Nanobody substitutions against Colletotrichum ToxB

The surface this nanobody covers on ToxB, a protein from the fungus Colletotrichum, is made of short stretches of strand and the loops beside them. Much of it is polar, with a few hydrophobic side chains mixed in. The structures and every effect on binding described here come from computer prediction, and none has been measured.

The target sequence is: MKFTAAICLLASYAGFAAAATGCKVELLNFNSVAVGTGCVPFNYYASIYDPNTRAGYTIHATNDCGLSVQAGQRLPENYSLRKAGFC

The starting nanobody is: QVKLEESGGGSVQAGGSLRLSCAASGHIYSNAAMGWFRQVPGKEREGVARISTSSGRTWYADSVRDRFTISQDNAKNTVYLQMNSLKLEDTAIYYCTLFYLDDGGNYVSDQVWGQGTQVTVSS

Modelled complex:
């Protein structure tokens, strides 16, 4: 079906939506230098690892990439998260 | 949507003082922090000081601790950086920044940046 192919193209494009299935997130140190990055699925959690501290932080993202750290975890002092596109 | 305007930069002799101001305009969510970075051309930016606008908690880089004081006037959405005992190495462009925090106090948004204000310390 030609329109099925178009839908598959949109699905392929949305399957690209690996960019559209989650939020690319950077973990920034106190000087706003990226020390870790990860893909956080929409409305779900993923851990972002910082090799310098040898710690991972569990991050939630909404479907519009509102970010939060999982309850009970804290980033190191003056670290931050930055949305860096979709994944 | 939020705009940051710095003022108070200029030239000063070593050992002198300057006071920087940063006024924020636009819609500011209630859980924010404001602060200062500085950058010498050709070098990485470094954090200088931050203040949480809700709690008043402060942070200072070790290089400026005890010489710089960050403060706020929440009624004016303005933060100040009092810079005392200035050294030649404090010469930089100073940028005002704003961050948002989550419920746990983590910085979780893109930084908003001002245009920068030059501070020059001479001997």
């Amino acid at each position: 079906m030609k329109f099925t192919a178009a839908i598959c193209l949109l699905a392929s494009y949305a399957g690209f939506a690996a960019a559209a299935t989650g939020c690319k997130v950077e973990l920034l140190n106190f000087n706003s230098v990226a020390v870790g990055t990860g893909c956080v699925p929409f409305n779900y959690y993923a851990s972002i690892y910082d090799p310098n501290t040898r710690a991972g932080y569990t991050i939630h993202a909404t479907n519009d990439c509102g970010l939060s750290v999982q309850a009970g975890q804290r980033l190191p002092e003056n670290y931050s998260l930055r949305k860096a596109g979709f994944c | 949507q939020v705009k940051l305007e710095e003022s108070g930069g200029g030239s000063v002799q070593a050992g002198g003082s300057l006071r920087l101001s940063c006024a924020a305009s636009g819609h500011i969510y209630s859980n924010a922090a404001m602060g200062w970075f500085r950058q010498v051309p050709g070098k990485e930016r470094e954090g200088v000081a931050r203040i949480s606008t809700s709690s008043g908690r402060t942070w200072y880089a070790d290089s400026v601790r005890d010489r710089f004081t960050i403060s706020q006037d929440n009624a004016k959405n303005t933060v100040y950086l009092q810079m005392n005992s200035l050294k030649l190495e404090d010469t930089a462009i100073y940028y005002c920044t704003l961050f948002y925090l989550d419920d746990g106090g983590n910085y979780v948004s893109d930084q908003v940046w001002g245009q920068g204000t030059q501070v020059t310390v001479s001997s």

Residues are numbered sequentially along each chain, without an antibody numbering scheme. On the target, the site takes in the loop from Phe30 to Val33, the strand from Leu67 to Val69, and the stretch from Gln73 to Lys83, which begins as loop and ends as strand. The binder's CDR3 lies along those strands, CDR2 meets the target's Phe30, Glu77 and Asn78, and the framework rests against the target's Asn31 and Ser32. Each variant is built on the working design, meaning the best so far, and compared with it.

We begin with Y107F. The binder's Tyr107, in CDR3, lies against the target's Asn78 and Ser80, hydrogen bonds to Asn78, and pairs its backbone with that of Leu81. The predicted grip on the target loosens, and the variant has no reliable placement. Only a hydroxyl has gone, so the polar tip of the ring probably helps in these polar surroundings.

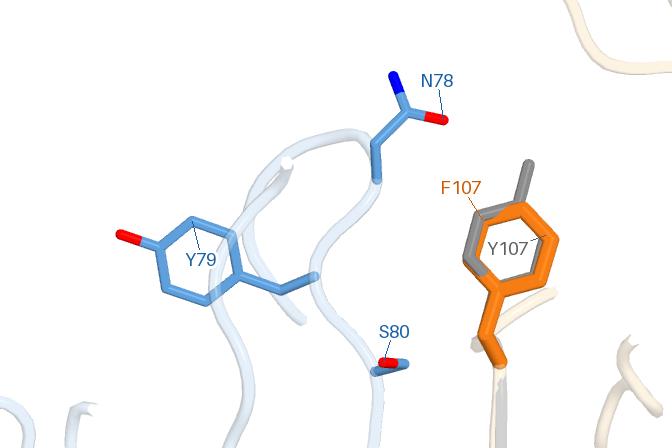
Y107F beside the target's Asn78, Tyr79 and Ser80, with the old side chain in gray, the new one in orange and target residues in blue. These views use one predicted model apiece and draw its polar contacts as dashes; some don't hold up in repeat predictions, and the text doesn't count them.

N106H changes the adjacent position. The binder's Asn106 sits against the target's Val69 and Leu75 and hydrogen bonds to the Leu75 backbone. The histidine variant is predicted to fall far short of the working design, and its position on the target becomes uncertain. A ring may be unable to reach that backbone in the way a compact amide does.

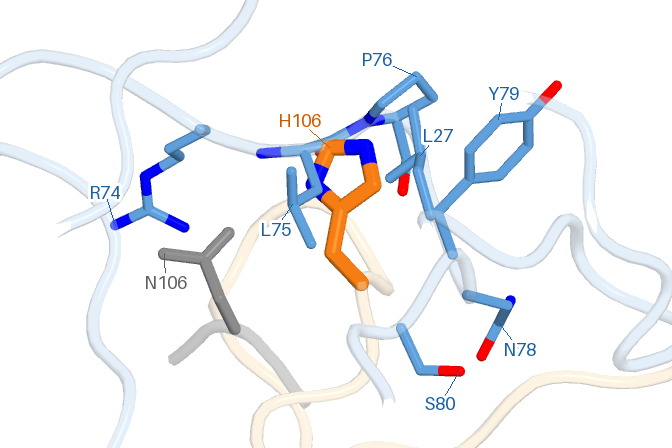
N106H laid onto the earlier design's pose, near target residues including Arg74, Leu75 and Pro76.

F99D replaces a phenylalanine at the base of the binder's CDR3 that leans on the target's Ser80. The prediction is enhanced binding, and this becomes the working design. Asp99 keeps no consistent contact with the target. Elsewhere, the binder's Arg50 loses its hydrogen bonds to the backbone of the target's Phe30 and Asn78, and the binder's Tyr107 loses its bond to Asn78. The contacts do not explain the gain, though removing a bulky ring may let CDR3 settle more comfortably.

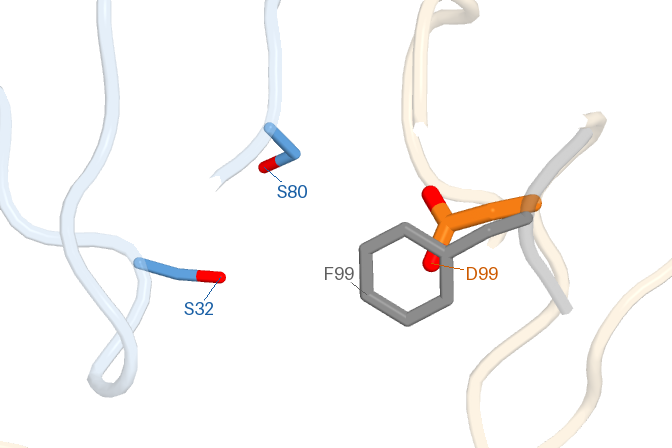
F99D with the target's Ser32 and Ser80.

R50N moves to CDR2, where the binder's Arg50 still lies against the target's Asn78 and hydrogen bonds to it. The modelled complex forms much less readily, with no dependable arrangement of the partners. Asparagine can donate hydrogen bonds too, but it is probably too short to deliver them here.

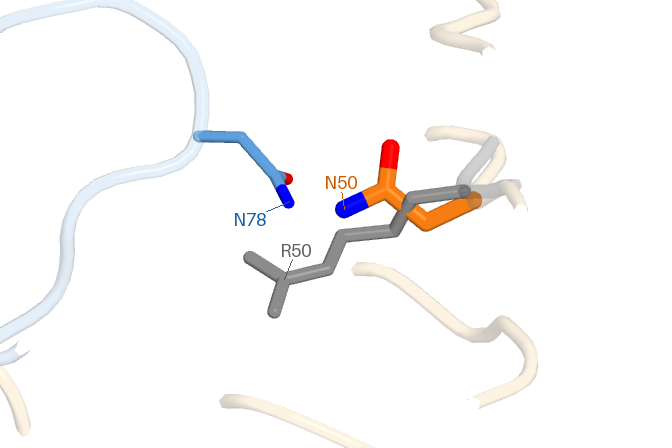
R50N laid onto the earlier design's pose, with the target's Asn78.

R50I puts a branched hydrocarbon in place of the same arginine and its hydrogen bond to the target's Asn78. The computed grip loosens sharply, and the binder finds no clear place to sit. Isoleucine has neither the reach nor a polar group, so it presumably leaves the target's amide without a partner.

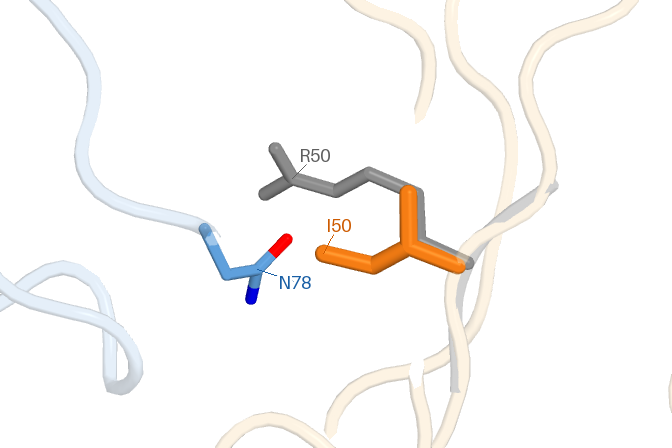
R50I laid onto the earlier design's pose, beside the target's Asn78.

N106R alters the binder's Asn106, which in the working design touches the target's Arg74 as well as Val69 and Leu75, and still bonds to the Leu75 backbone. This binder is expected to underperform the working design badly, and its docking is unresolved. Arginine is probably too long for the asparagine's backbone bond, and a positive charge near the target's Arg74 may add to the cost.

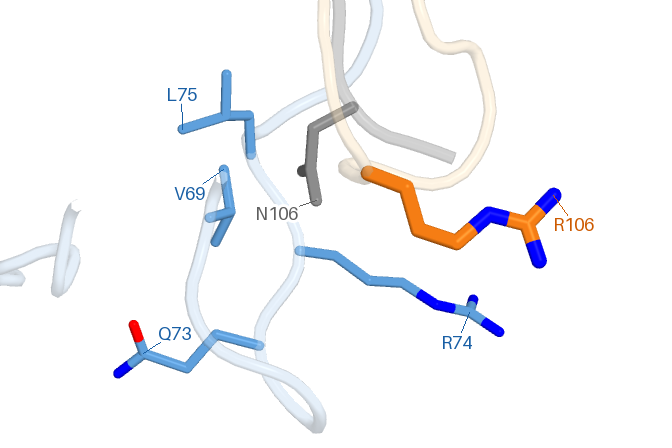
N106R among the target's Val69, Gln73, Arg74 and Leu75.

N106L swaps that asparagine, set between the target's Val69 and Leu75, for a hydrophobic residue of similar shape. The prediction is greatly reduced binding, with no trustworthy model of the complex. Leucine looks like a natural companion for those side chains, but it cannot hydrogen bond to the Leu75 backbone. That suggests the polar contact matters more than extra hydrophobic surface.

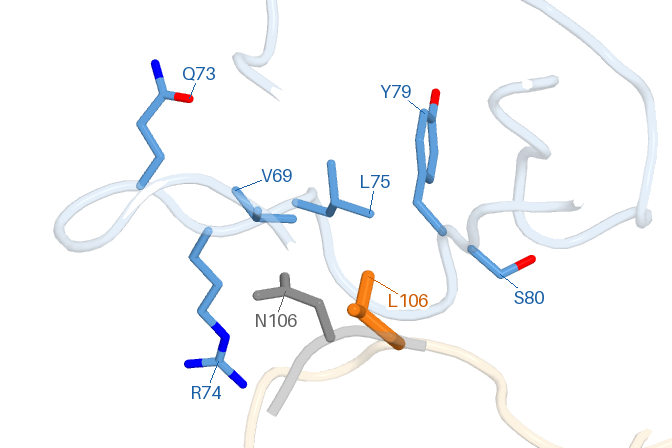
N106L with nearby target residues, including Val69, Arg74 and Leu75.

N106T offers a small hydroxyl side chain where the binder's asparagine bonds to the target's Leu75 backbone. The complex is predicted to form far less readily, and no settled orientation emerges. Being small and polar is apparently insufficient, perhaps because threonine branches early and its hydroxyl stops short of where the amide reaches.

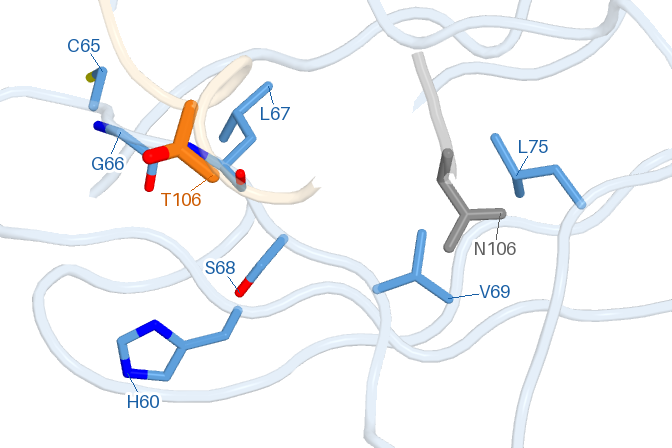
N106T laid onto the earlier design's pose, with target residues including Leu67, Ser68, Val69 and Leu75.

D99T revisits the binder's position 99, where the aspartate has no lasting contact with the target. The predicted grip tightens greatly, and the threonine is carried forward in the new working design. Thr99 makes no regular target contact either, so the effect is presumably indirect. Threonine avoids both the bulk of phenylalanine and the charge of aspartate, and its liking for extended backbone may support the base of CDR3.

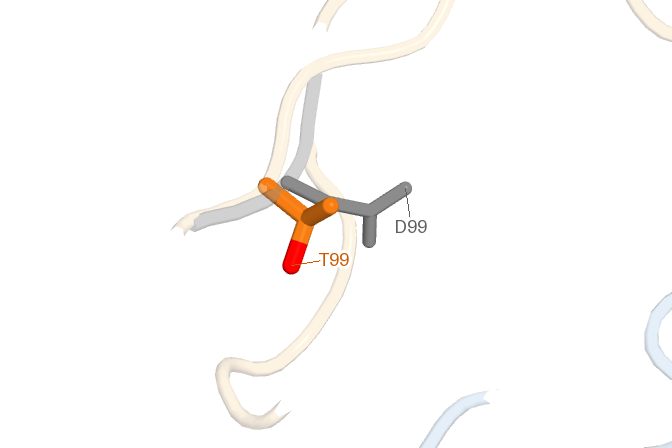
D99T in the binder, with no target residue close enough to be drawn.

Y107D replaces the binder's tyrosine, which now lies against the target's Asn78 and Ser80 and retains its backbone pairing with Leu81. The variant is computed to bind far more weakly than the working design and cannot be placed with confidence. Aspartate could in principle keep the backbone pairing, but it gives up the broad ring and brings a charge. With the milder loss for phenylalanine, this suggests that both ring and hydroxyl contribute.

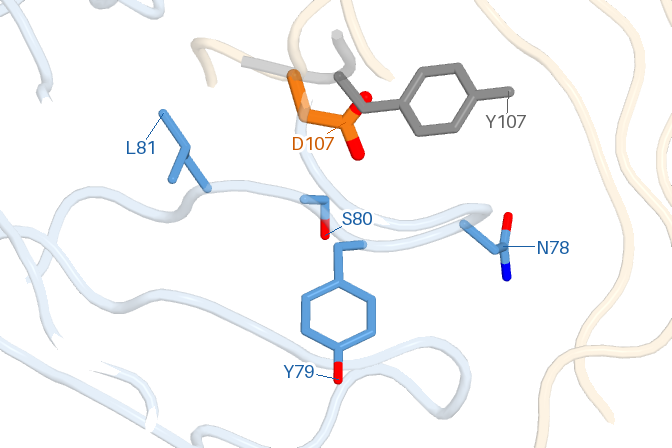
Y107D laid onto the earlier design's pose, along the target's Asn78, Tyr79, Ser80 and Leu81.

Q111E changes a glutamine late in the binder's CDR3 that hydrogen bonds to the target's Ser32. Binding is predicted to drop. Glu111 loses that bond and only grazes the target's Ser80. The two side chains have almost the same shape, so the likely cause is the loss of the amide's hydrogen bond donor or the arrival of a charge with no partner.

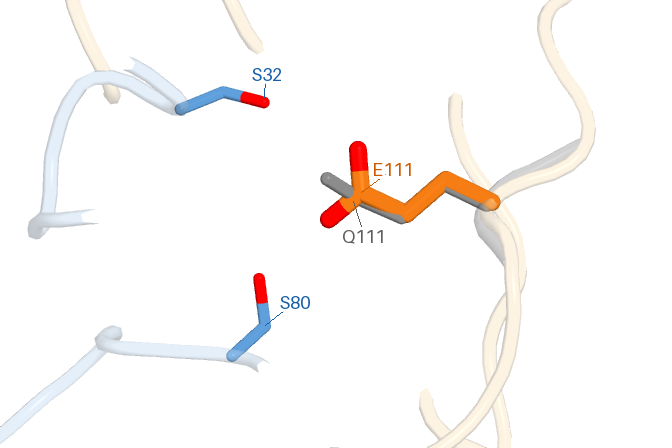
Q111E with the target's Ser32 and Ser80, the old binder laid onto the new pose.

V108L enlarges the binder's Val108, which nestles against the target's Leu67 and Leu81. The modelled complex forms much less readily, and its geometry is left uncertain. The chemistry is still hydrophobic, which points to shape. Leucine may crowd a close fit, and it is less suited than valine to the extended backbone of a strand pairing like the one next door.

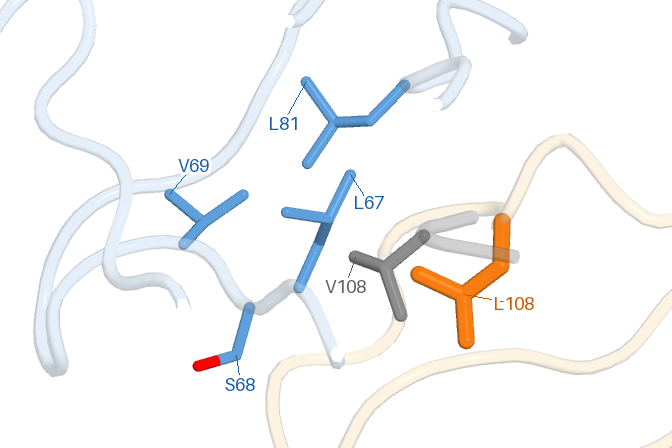
V108L facing the target's Leu67, Ser68, Val69 and Leu81.

N106Q keeps the amide with which the binder's Asn106 bonds to the target's Leu75 backbone, and sets it one carbon farther out. The expected grip loosens markedly, and no convincing docked arrangement remains. Alongside histidine, arginine, leucine and threonine, this result suggests that the site needs an amide at just the length asparagine provides.

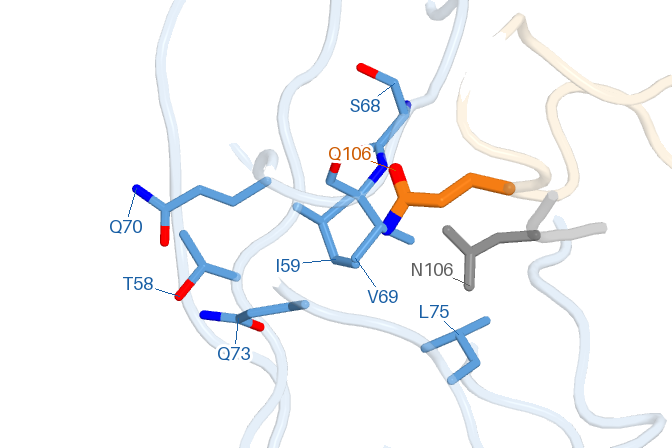
N106Q laid onto the earlier design's pose, near target residues including Val69, Gln73 and Leu75.

G104T adds a side chain at the binder's Gly104, a CDR3 residue that just brushes the target's Arg74. The variant is predicted to trail the working design by a wide margin. Thr104 makes only glancing contact with the target's Gln73 and Arg74, while the binder's Asp110 stops resting against the target's Lys83. Glycine may permit a bend in the loop that a branched residue resists, with effects felt farther along CDR3.

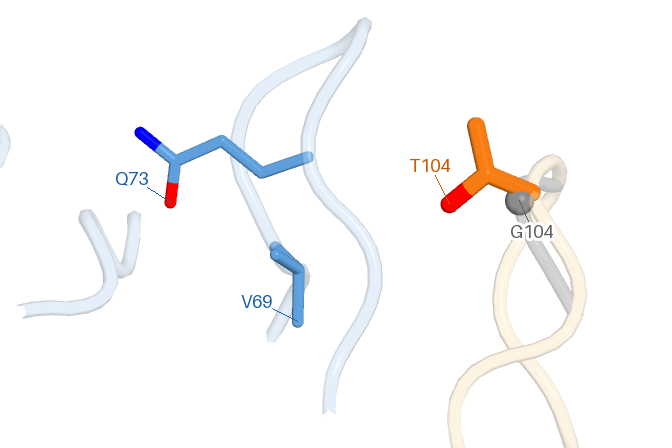
G104T near the target's Val69 and Gln73.

W59T changes the CDR2 tryptophan that the binder lays over the target's Glu77 and Asn78. The prediction is a steep loss of binding, with no well-defined pose. Threonine cannot cover the same area, and the broad indole probably helps to seat CDR2 on this loop.

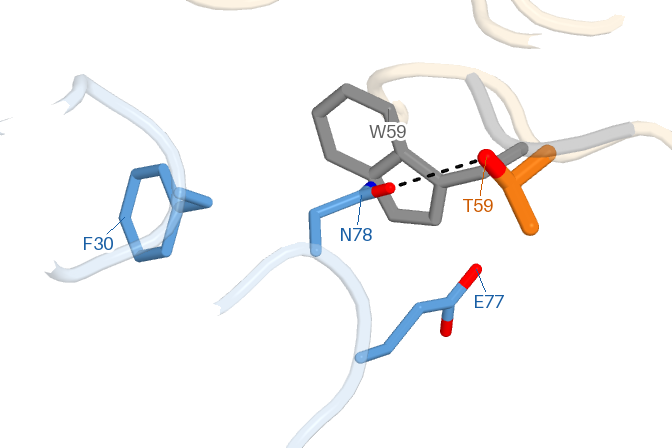
W59T with the target's Phe30, Glu77 and Asn78.

R50Y puts an aromatic residue at the binder's Arg50, whose contact in the current working design is a hydrogen bond to the target's Asn78. The complex is computed to form far less readily, and the binder's placement is unreliable. Tyrosine has length and a polar tip, but its rigid ring probably cannot follow the path of a flexible arginine.

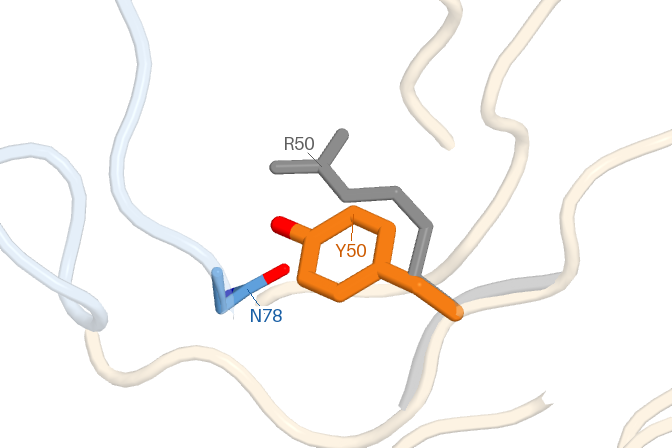
R50Y laid onto the earlier design's pose, next to the target's Asn78.

R50L exchanges that arginine, hydrogen bonded to the target's Asn78, for leucine. The predicted grip is much looser, and the model again fails to settle on a pose. Leucine can mimic part of the arginine's stalk but none of its head. Taken with asparagine, isoleucine and tyrosine, it argues for a long, flexible, positively charged donor at this position.

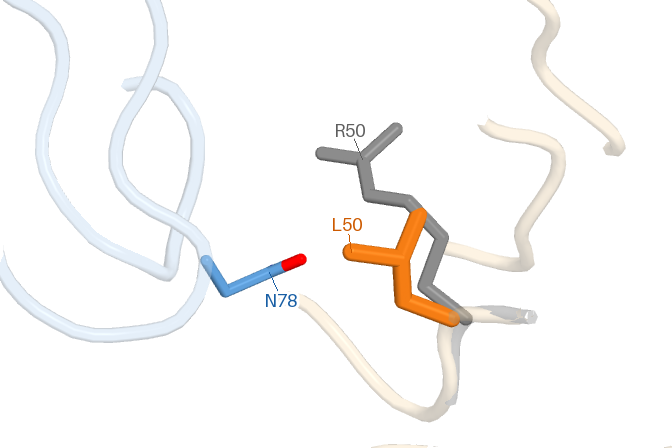
R50L laid onto the earlier design's pose, with the target's Asn78.

G104Q places a long polar side chain at the binder's Gly104, which only skims the target's Arg74. This variant is expected to underperform the working design. Yet Gln104 hydrogen bonds to the backbone of the target's Val69, Gln70 and Gly72 and lies against Ala71, and the binder's Trp59 gains contact with the target's Phe30. These additions may explain why the loss is smaller than with threonine, but they apparently do not repay the cost of giving up glycine.

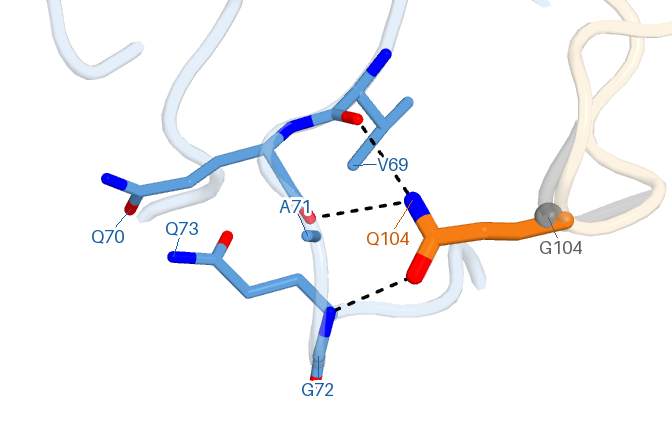
G104Q alongside the target's Val69, Gln70, Ala71, Gly72 and Gln73.

S109F introduces a large ring at the binder's Ser109, which has only a faint contact with the target's Leu81. The prediction is strongly reduced binding. Phe109 touches Leu81 just as lightly. The binder's Trp59 gains contact with the target's Phe30, but its Asp102 loses both the contact with Ser68 and the bond to the Val69 backbone, and its Asp110 no longer rests against Lys83. The ring seems to disturb CDR3 while adding little of its own.

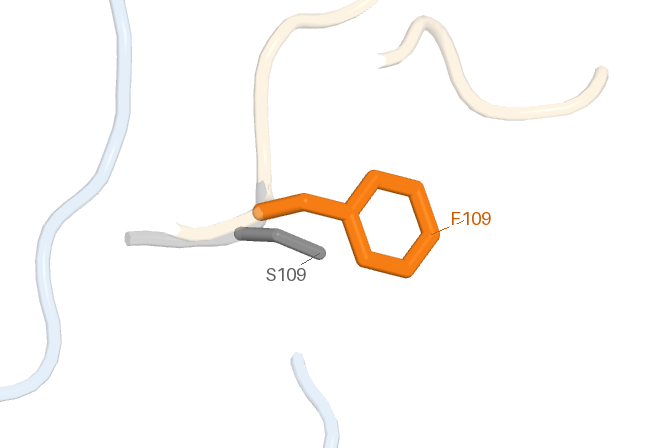
S109F in the binder, with no target residue near enough to be drawn.

The best design overall differs from the start only by F99T, reached by way of aspartate. It is predicted to bind far better than the starting nanobody, and its interface is modelled with confidence.

Its sequence is: QVKLEESGGGSVQAGGSLRLSCAASGHIYSNAAMGWFRQVPGKEREGVARISTSSGRTWYADSVRDRFTISQDNAKNTVYLQMNSLKLEDTAIYYCTLTYLDDGGNYVSDQVWGQGTQVTVSS

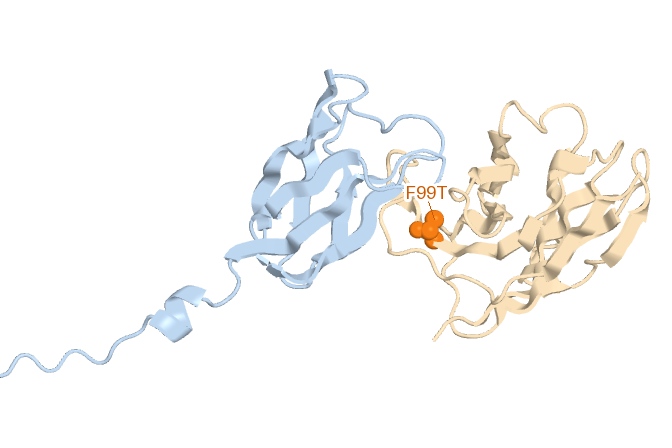
The whole final complex, with the target in pale blue, the binder in pale orange and the substituted Thr99 side chain as orange spheres.

The predictions favor a binder whose CDR3 fits closely along the target's strands. They call for asparagine at 106 to bond to the target's Leu75 backbone, tyrosine at 107 to cover Asn78 and Ser80 while pairing with Leu81, and a compact valine at 108 against Leu67 and Leu81. A neutral amide at 111 suits the target's Ser32. In CDR2, they favor arginine at 50 to reach the target's Asn78 and a broad tryptophan at 59 over Glu77 and Asn78.

Other contacts are present but untested by substitution. The binder's Asp102 and Asp110 bond to the target's backbone at Val69 and Lys83, and its framework residues Phe37, Gly47 and Trp113 meet the loop carrying Asn31 and Ser32. The binder's Arg45 sits near the like charge of the target's Arg82, at an unknown cost.

Around these contacts, the predictions favor a small, uncharged threonine at binder position 99, glycine at 104 and a small residue at 109. They disfavor added bulk in CDR3, hydrophobic replacements for the hydrogen bonding side chains, and acidic residues at 107 or 111. Even close chemical relatives fare poorly at the contact positions, while the predicted improvement comes from a residue that makes no steady contact with the target.